Interviewer: The target is a bacterial pentapeptide repeat protein, or perhaps one domain of it: MRRVFVRRRFEGCSFVGAKLNGARLGVEFAGCDFSSANLSRSFATDCRFVNCTFAEANLSDVHFISCVFEGCDFSAVKSLSGSVARSRFVGGVVALAQLEACITDGVVIR

The starting binder is a nanobody, numbered sequentially along its chain: QVQLVESGGGLVQAGGSLRLSCAASGSIIGTGIAGWYRQAPGKQRELVAAILPGGDTDYADSVKGRFTLSRDNAKNTVYLQMNSLKPEDTAVYYCNVIDGRMYWGQGTQVTVSS

This is the structural model for those sequences.
């Protein structure tokens, strides 16, 4: 059974190496560590990630629609593909080349 | 090489209904994220609806309650039932599947006249 996050907000949580493939993510993650997590095929809509790290995380085939990533560093992700349509990347580290395997319709990077 | 073929587009009066189909030549509908995007003239392409491998669905706010996305894994086909159509639904509708790779259909025109 795939993990379903019923709690709306997570602060300072460790998901290091977590098996979150196919998970329905919550509404807000602040200061959370997803290093080496398997987030493949996970999904979130209108979710906010603040100062989260994704070093060596697997973000293949994600569905992250209208999400906000504030202060998040994607420079060391293992993989990133899927859809990030209408999402905003603000004040963190993400290169356009890292999003080339994603649907980026309406994406803002600042 | 897997291909997506859309059908069911056309011209319809406001308030009418259309059913779009997207058939895959391989078994990617049940294992991937399948759905529809649309692009109206002069506008950016936007997500309409998606169904995830676990069966969860995601709809654009503008179509909630009017459009229903479903799939038939045995036929490798995803469907978009569009009810209560409005002129602002006029667009080219593209089938999309994400399953290890990105797959797009060629698009089907939907035109809703007032």

Where do they meet?

Designer: The binder's CDR2 lies against target strand residues F43, T45 and H63, CDR3 meets target R41, D61 and G82, and the framework covers target I65, S83, I103 and D105. All structures and binding changes here are computed predictions, not laboratory measurements.

Interviewer: Do P to Q at position 53 and D to F at position 58 strengthen binding?

Designer: No, predicted binding gets far weaker. In the starting CDR2, P53 grazes target R41, while D58 hydrogen-bonds to target T45 and H63. Phenylalanine cannot make those bonds, and the variant has no reliable docked position, though either substitution could be responsible.

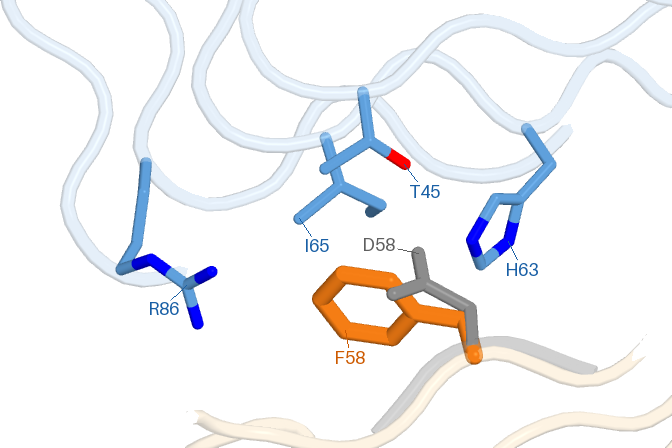
D to F at position 58, overlaid on the earlier pose near target T45, H63, I65 and R86, with the old side chain gray, the new one orange and target residues blue. Dashes in these pictures mark polar contacts in a single prediction; the description keeps to bonds found in a majority of the models.

Interviewer: Does L to S at position 52 make a better or a worse binder?

Designer: A better one, as modelled. This CDR2 leucine rests against target F43 and H63, and serine keeps only F43. However, binder I33 now reaches F43, and binder G54 gains a backbone hydrogen bond to target R2. The smaller side chain may let its neighbors settle closer. This variant becomes the current lead.

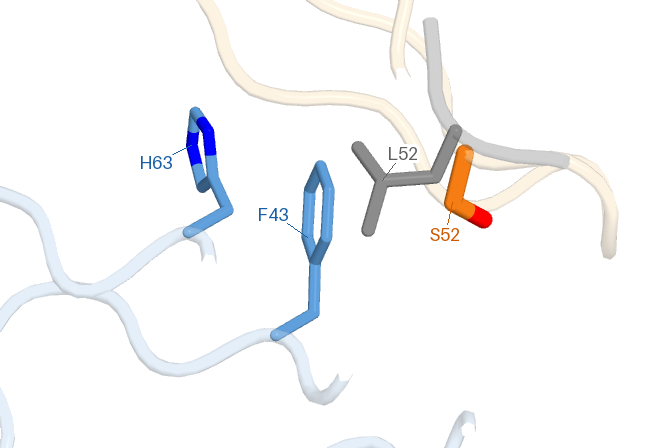
L to S at position 52, with target F43 and H63.

Interviewer: What's R to G at position 101 likely to do to binding?

Designer: Likely nothing. This CDR3 arginine has no stable partner on the target, and glycine only brushes target D61, so there is little to lose. R101 stays.

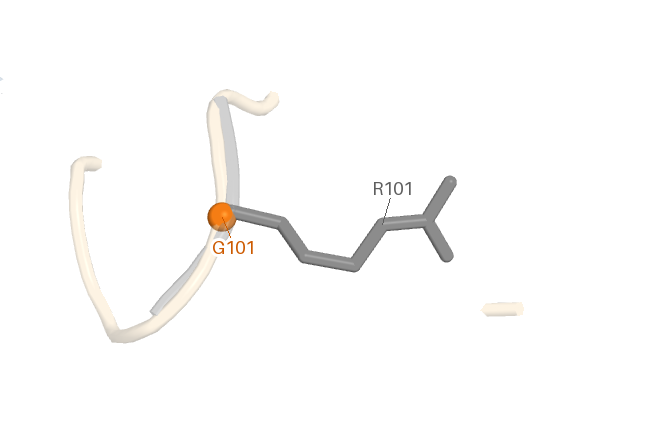
R to G at position 101, with no target residue near enough to draw.

Interviewer: Does T to V at position 31 strengthen binding?

Designer: No, it is predicted to weaken it. In CDR1, the backbone of T31 hydrogen-bonds to target R41, which valine merely skims. Both residues have the same backbone, so losing the hydroxyl may shift the loop. T31 stays.

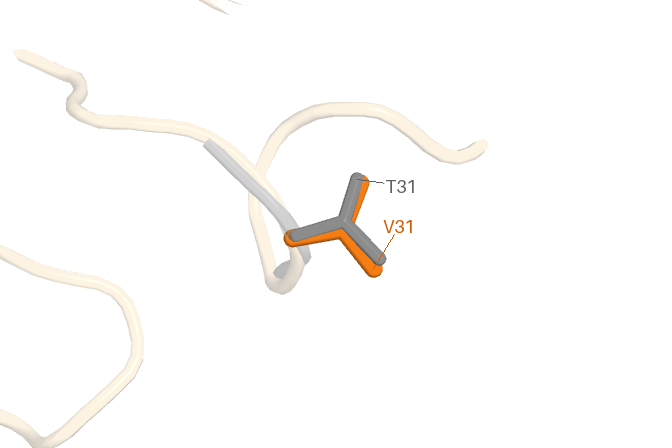
T to V at position 31, with no target residue within drawing range.

Interviewer: Is the binder better or worse with G to F at position 54?

Designer: Better, by prediction. The CDR2 glycine's backbone bond to target R2 gives way to a ring lying against target R2 and G22. Aromatic rings pair well with arginine, and the added contact plausibly outweighs the lost bond. F54 joins the current lead.

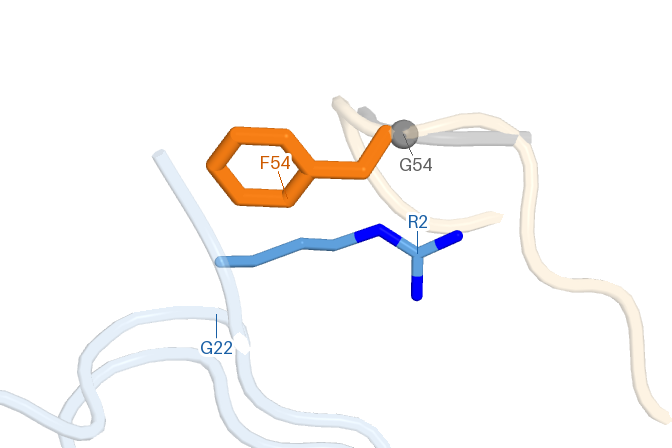
G to F at position 54, with target R2 and G22.

Interviewer: What are D to T at position 58 and N to Q at position 96 likely to do?

Designer: Likely diminish binding sharply, and no dependable pose emerges. Binder N96, at the base of CDR3, only grazes target I103, whereas D58 contacts target F43 and bonds to T45 and H63. That makes losing the aspartate the likelier cause, but the pair cannot prove it. Neither is kept.

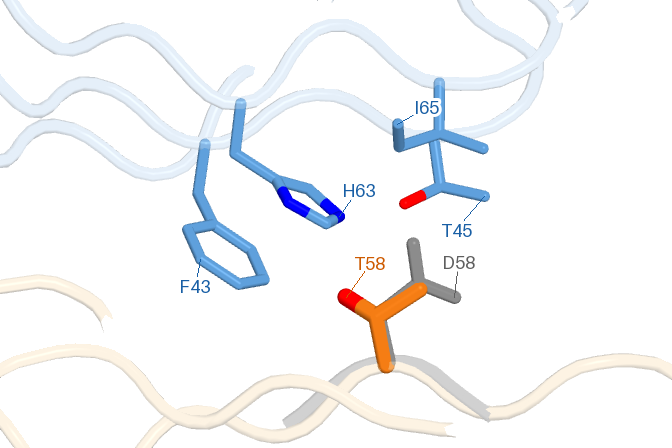
D to T at position 58, overlaid on the earlier pose near target F43, T45, H63 and I65.

Interviewer: Do S to L at position 52 and F to Y at position 54 strengthen binding?

Designer: No, computed binding gets weaker. Leucine regains target H63, but tyrosine touches target R2 without G22. Binder I33 also loses target F43, and binder D56 loses its packing against target R24. Renewed crowding at 52 would fit, although this variant does not separate the substitutions. Both are dropped.

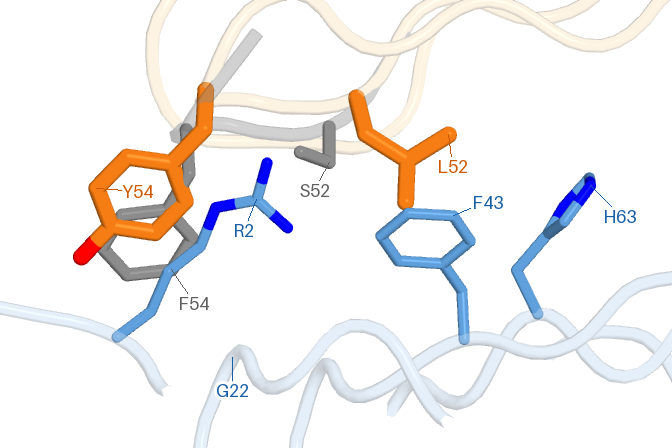
S to L at position 52 and F to Y at position 54, with target R2, G22, F43 and H63.

Interviewer: Do D to R at position 99 and M to L at position 102 make a better or a worse binder?

Designer: A better one, in the prediction. In CDR3, D99 forms a salt bridge with target R41 but sits near the like-charged target D61. Arginine gives up the bridge and removes that repulsion, while hardly touching D61. Leucine, like methionine, lies against target G82 and I103. Charge relief or a snugger fit could explain the gain, and both substitutions enter the current lead.

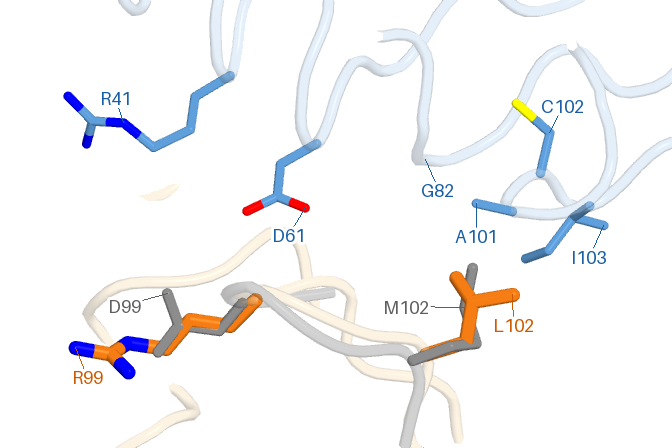
D to R at position 99 and M to L at position 102, with target R41, D61, G82, A101, C102 and I103.

Interviewer: What's N to Y at position 96 likely to do?

Designer: Likely diminish binding greatly. Tyrosine presses on target I103, which asparagine only brushes, but framework Y37 loses its hydrogen bond to target S83, and binder L102 leaves target G82. The ring seems to wedge apart existing contacts, so N96 stays.

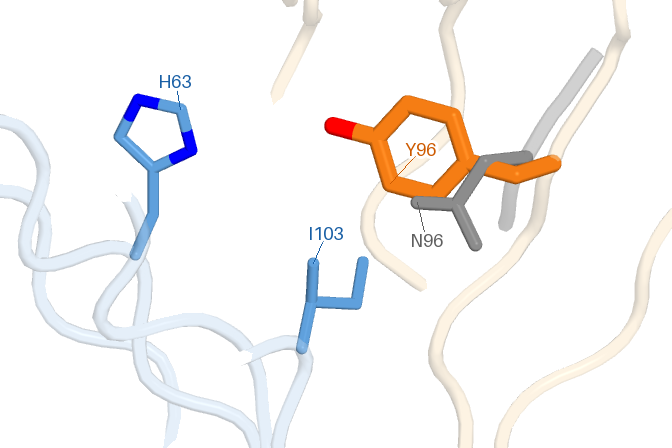
N to Y at position 96, with target H63 and I103.

Interviewer: In the current lead, does R to G at position 101 strengthen binding?

Designer: No, predicted binding stays about the same. Either residue only skims target D61. Binder L102 gains contact with target C102, to no evident benefit, and the lead is unchanged.

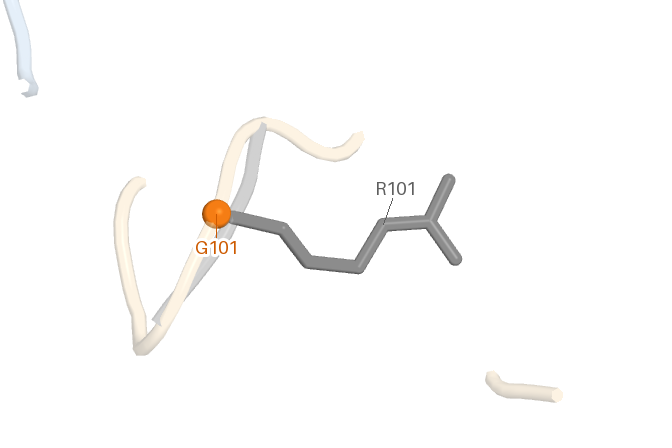
R to G at position 101, with no target residue close enough to show.

Interviewer: Better or worse with D to Y at position 58?

Designer: Far worse, as computed. Tyrosine lies against target T45 and I65 and hydrogen-bonds to target R86, but the bonds to T45 and H63 disappear, and binder L102 loses target G82. The new contacts apparently cannot replace the aspartate's, so D58 stays.

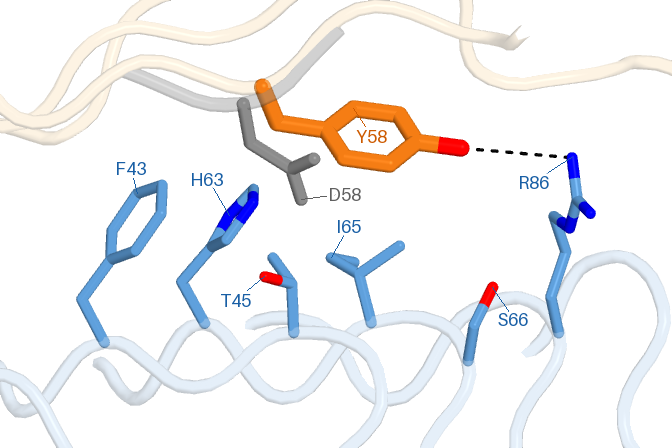
D to Y at position 58, with target F43, T45, H63, I65, S66 and R86.

Interviewer: What's I to M at position 98 likely to do?

Designer: Likely diminish binding. This CDR3 isoleucine sits against target D61 and G82. Methionine keeps G82 but trades D61 for target H63 and S83. Binder T31 regains its backbone bond to target R41, yet binder L102 loses G82. The compact, branched isoleucine may fit better beside its neighbors, and it remains.

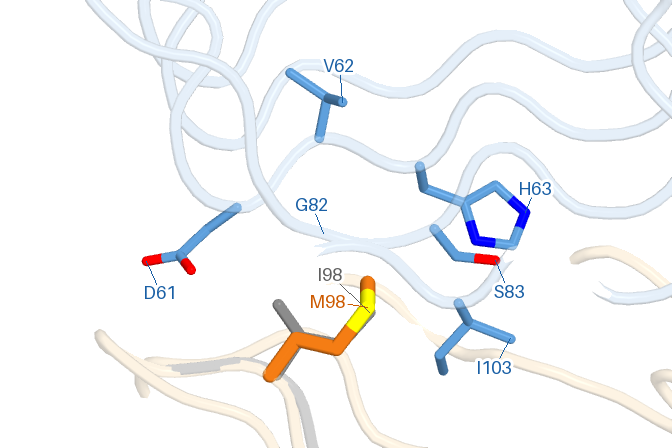
I to M at position 98, with target D61, V62, H63, G82, S83 and I103.

Interviewer: Does D to N at position 58 strengthen binding?

Designer: No, it is predicted to be far weaker, with no trustworthy pose. Asparagine is nearly the same shape, but it is neutral and replaces one accepting oxygen with a hydrogen-bond donor. I infer that target T45 and H63 need the carboxylate itself. D58 stays.

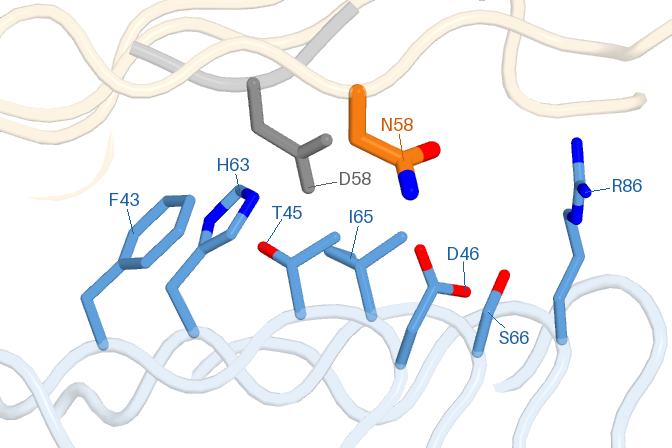
D to N at position 58, with target F43, T45, D46, H63, I65, S66 and R86.

Interviewer: Is F to Y at position 54, on its own, better or worse?

Designer: Neither; modelled binding stays comparable. Both rings cover target R2 and G22, so the hydroxyl seems to add nothing. This points to leucine at 52 as the problem in the earlier pair. The current lead keeps F54.

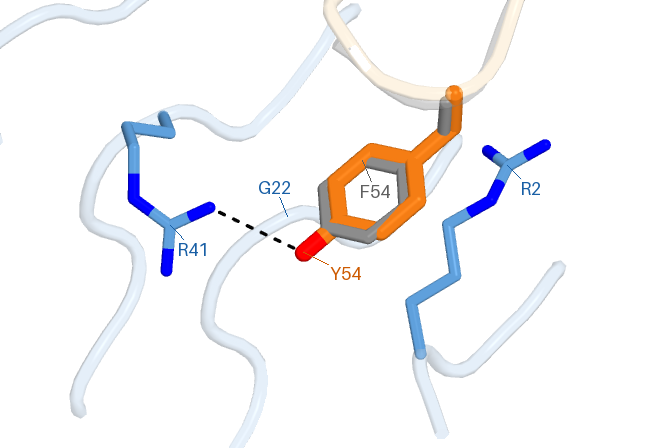
F to Y at position 54, with target R2, G22 and R41.

Interviewer: What's P to G at position 53 likely to do?

Designer: Likely nothing. Proline's faint contact with target R41 vanishes, and CDR2 appears to tolerate the added flexibility. P53 stays.

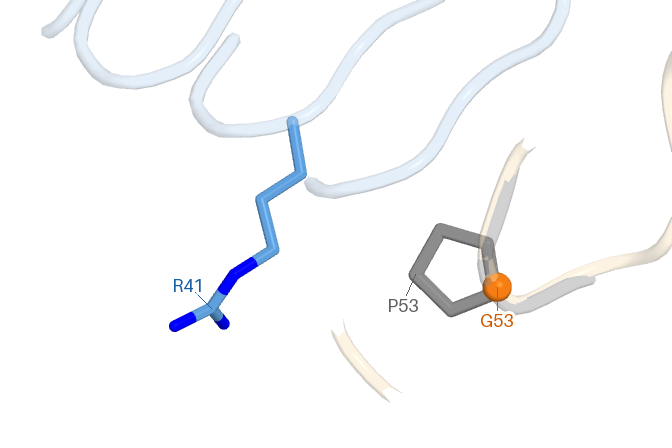
P to G at position 53, with target R41.

Interviewer: Does R to Y at position 99 strengthen binding?

Designer: No, it is expected to stay about the same. Both side chains just graze target D61, which suggests that a positive charge is unnecessary here. R99 stays.

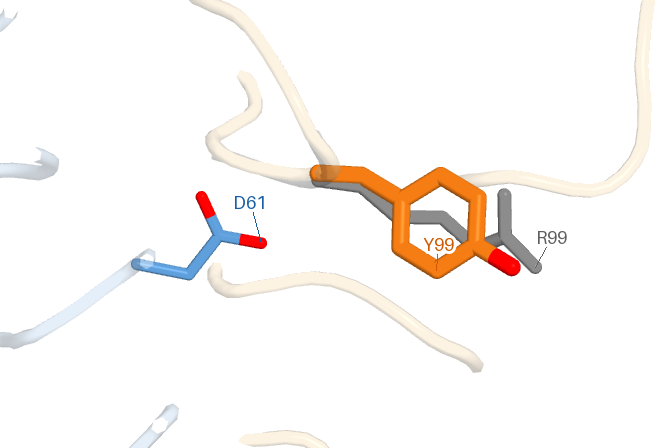
R to Y at position 99, with target D61.

Interviewer: Do T to D at position 57 and D to I at position 58 make a better or a worse binder?

Designer: A far worse one, by prediction, with no convincing docked position. In CDR2, T57 only brushes target R24 and F43, while isoleucine cannot reproduce D58's hydrogen bonds. That fits the other substitutions at 58, though a contribution from 57 remains possible. Neither is kept.

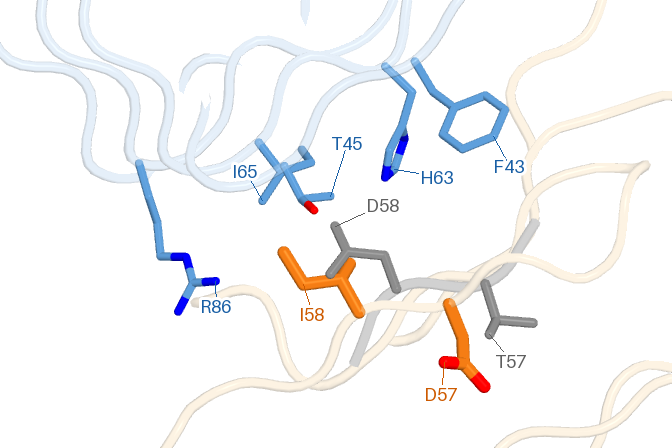
T to D at position 57 and D to I at position 58, overlaid near target F43, T45, H63, I65 and R86.

Interviewer: Which design comes out best?

Designer: The one with L to S at position 52, G to F at position 54, D to R at position 99 and M to L at position 102. It is predicted to bind far better than the start, with a confidently modelled interface. Its sequence is: QVQLVESGGGLVQAGGSLRLSCAASGSIIGTGIAGWYRQAPGKQRELVAAISPFGDTDYADSVKGRFTLSRDNAKNTVYLQMNSLKPEDTAVYYCNVIRGRLYWGQGTQVTVSS

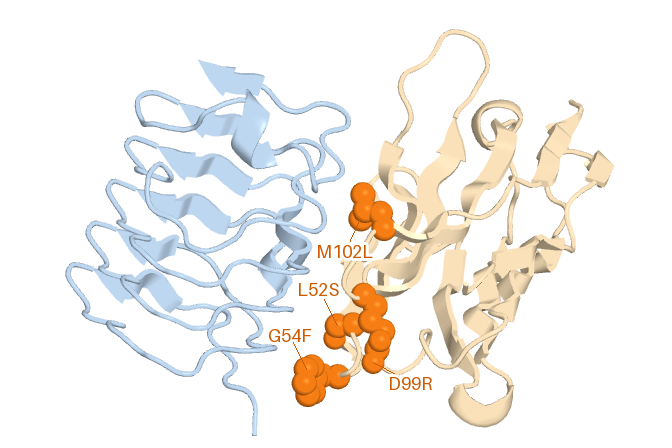
The whole final complex, with the target pale blue, the binder pale orange and side chains that differ from the start as orange spheres.

Interviewer: What does this target want from a binder?

Designer: Above all, the predictions favor aspartate at binder position 58, bonded to target T45 and H63. Nearby, they favor small serine at 52, leaving I33 against target F43, and an aromatic ring at 54 over target R2 and G22. Binder D56 adds a salt bridge to R2.

In CDR3, they favor isoleucine at 98 and retain leucine at 102, both against target G82, with G100's backbone bonded to target D61. The framework supplies hydrophobic Y37 and W104 on target I103, Y37's bond to target S83, L47 on target I65, and R45's salt bridge to target D105, although no variant probes these framework residues.

Binder positions 53, 99 and 101 tolerate the single substitutions tried. The predictions argue against valine at 31, leucine at 52, a bulky ring at 96, methionine at 98 and possibly an acid at 99, and most strongly against replacing D58, even with asparagine.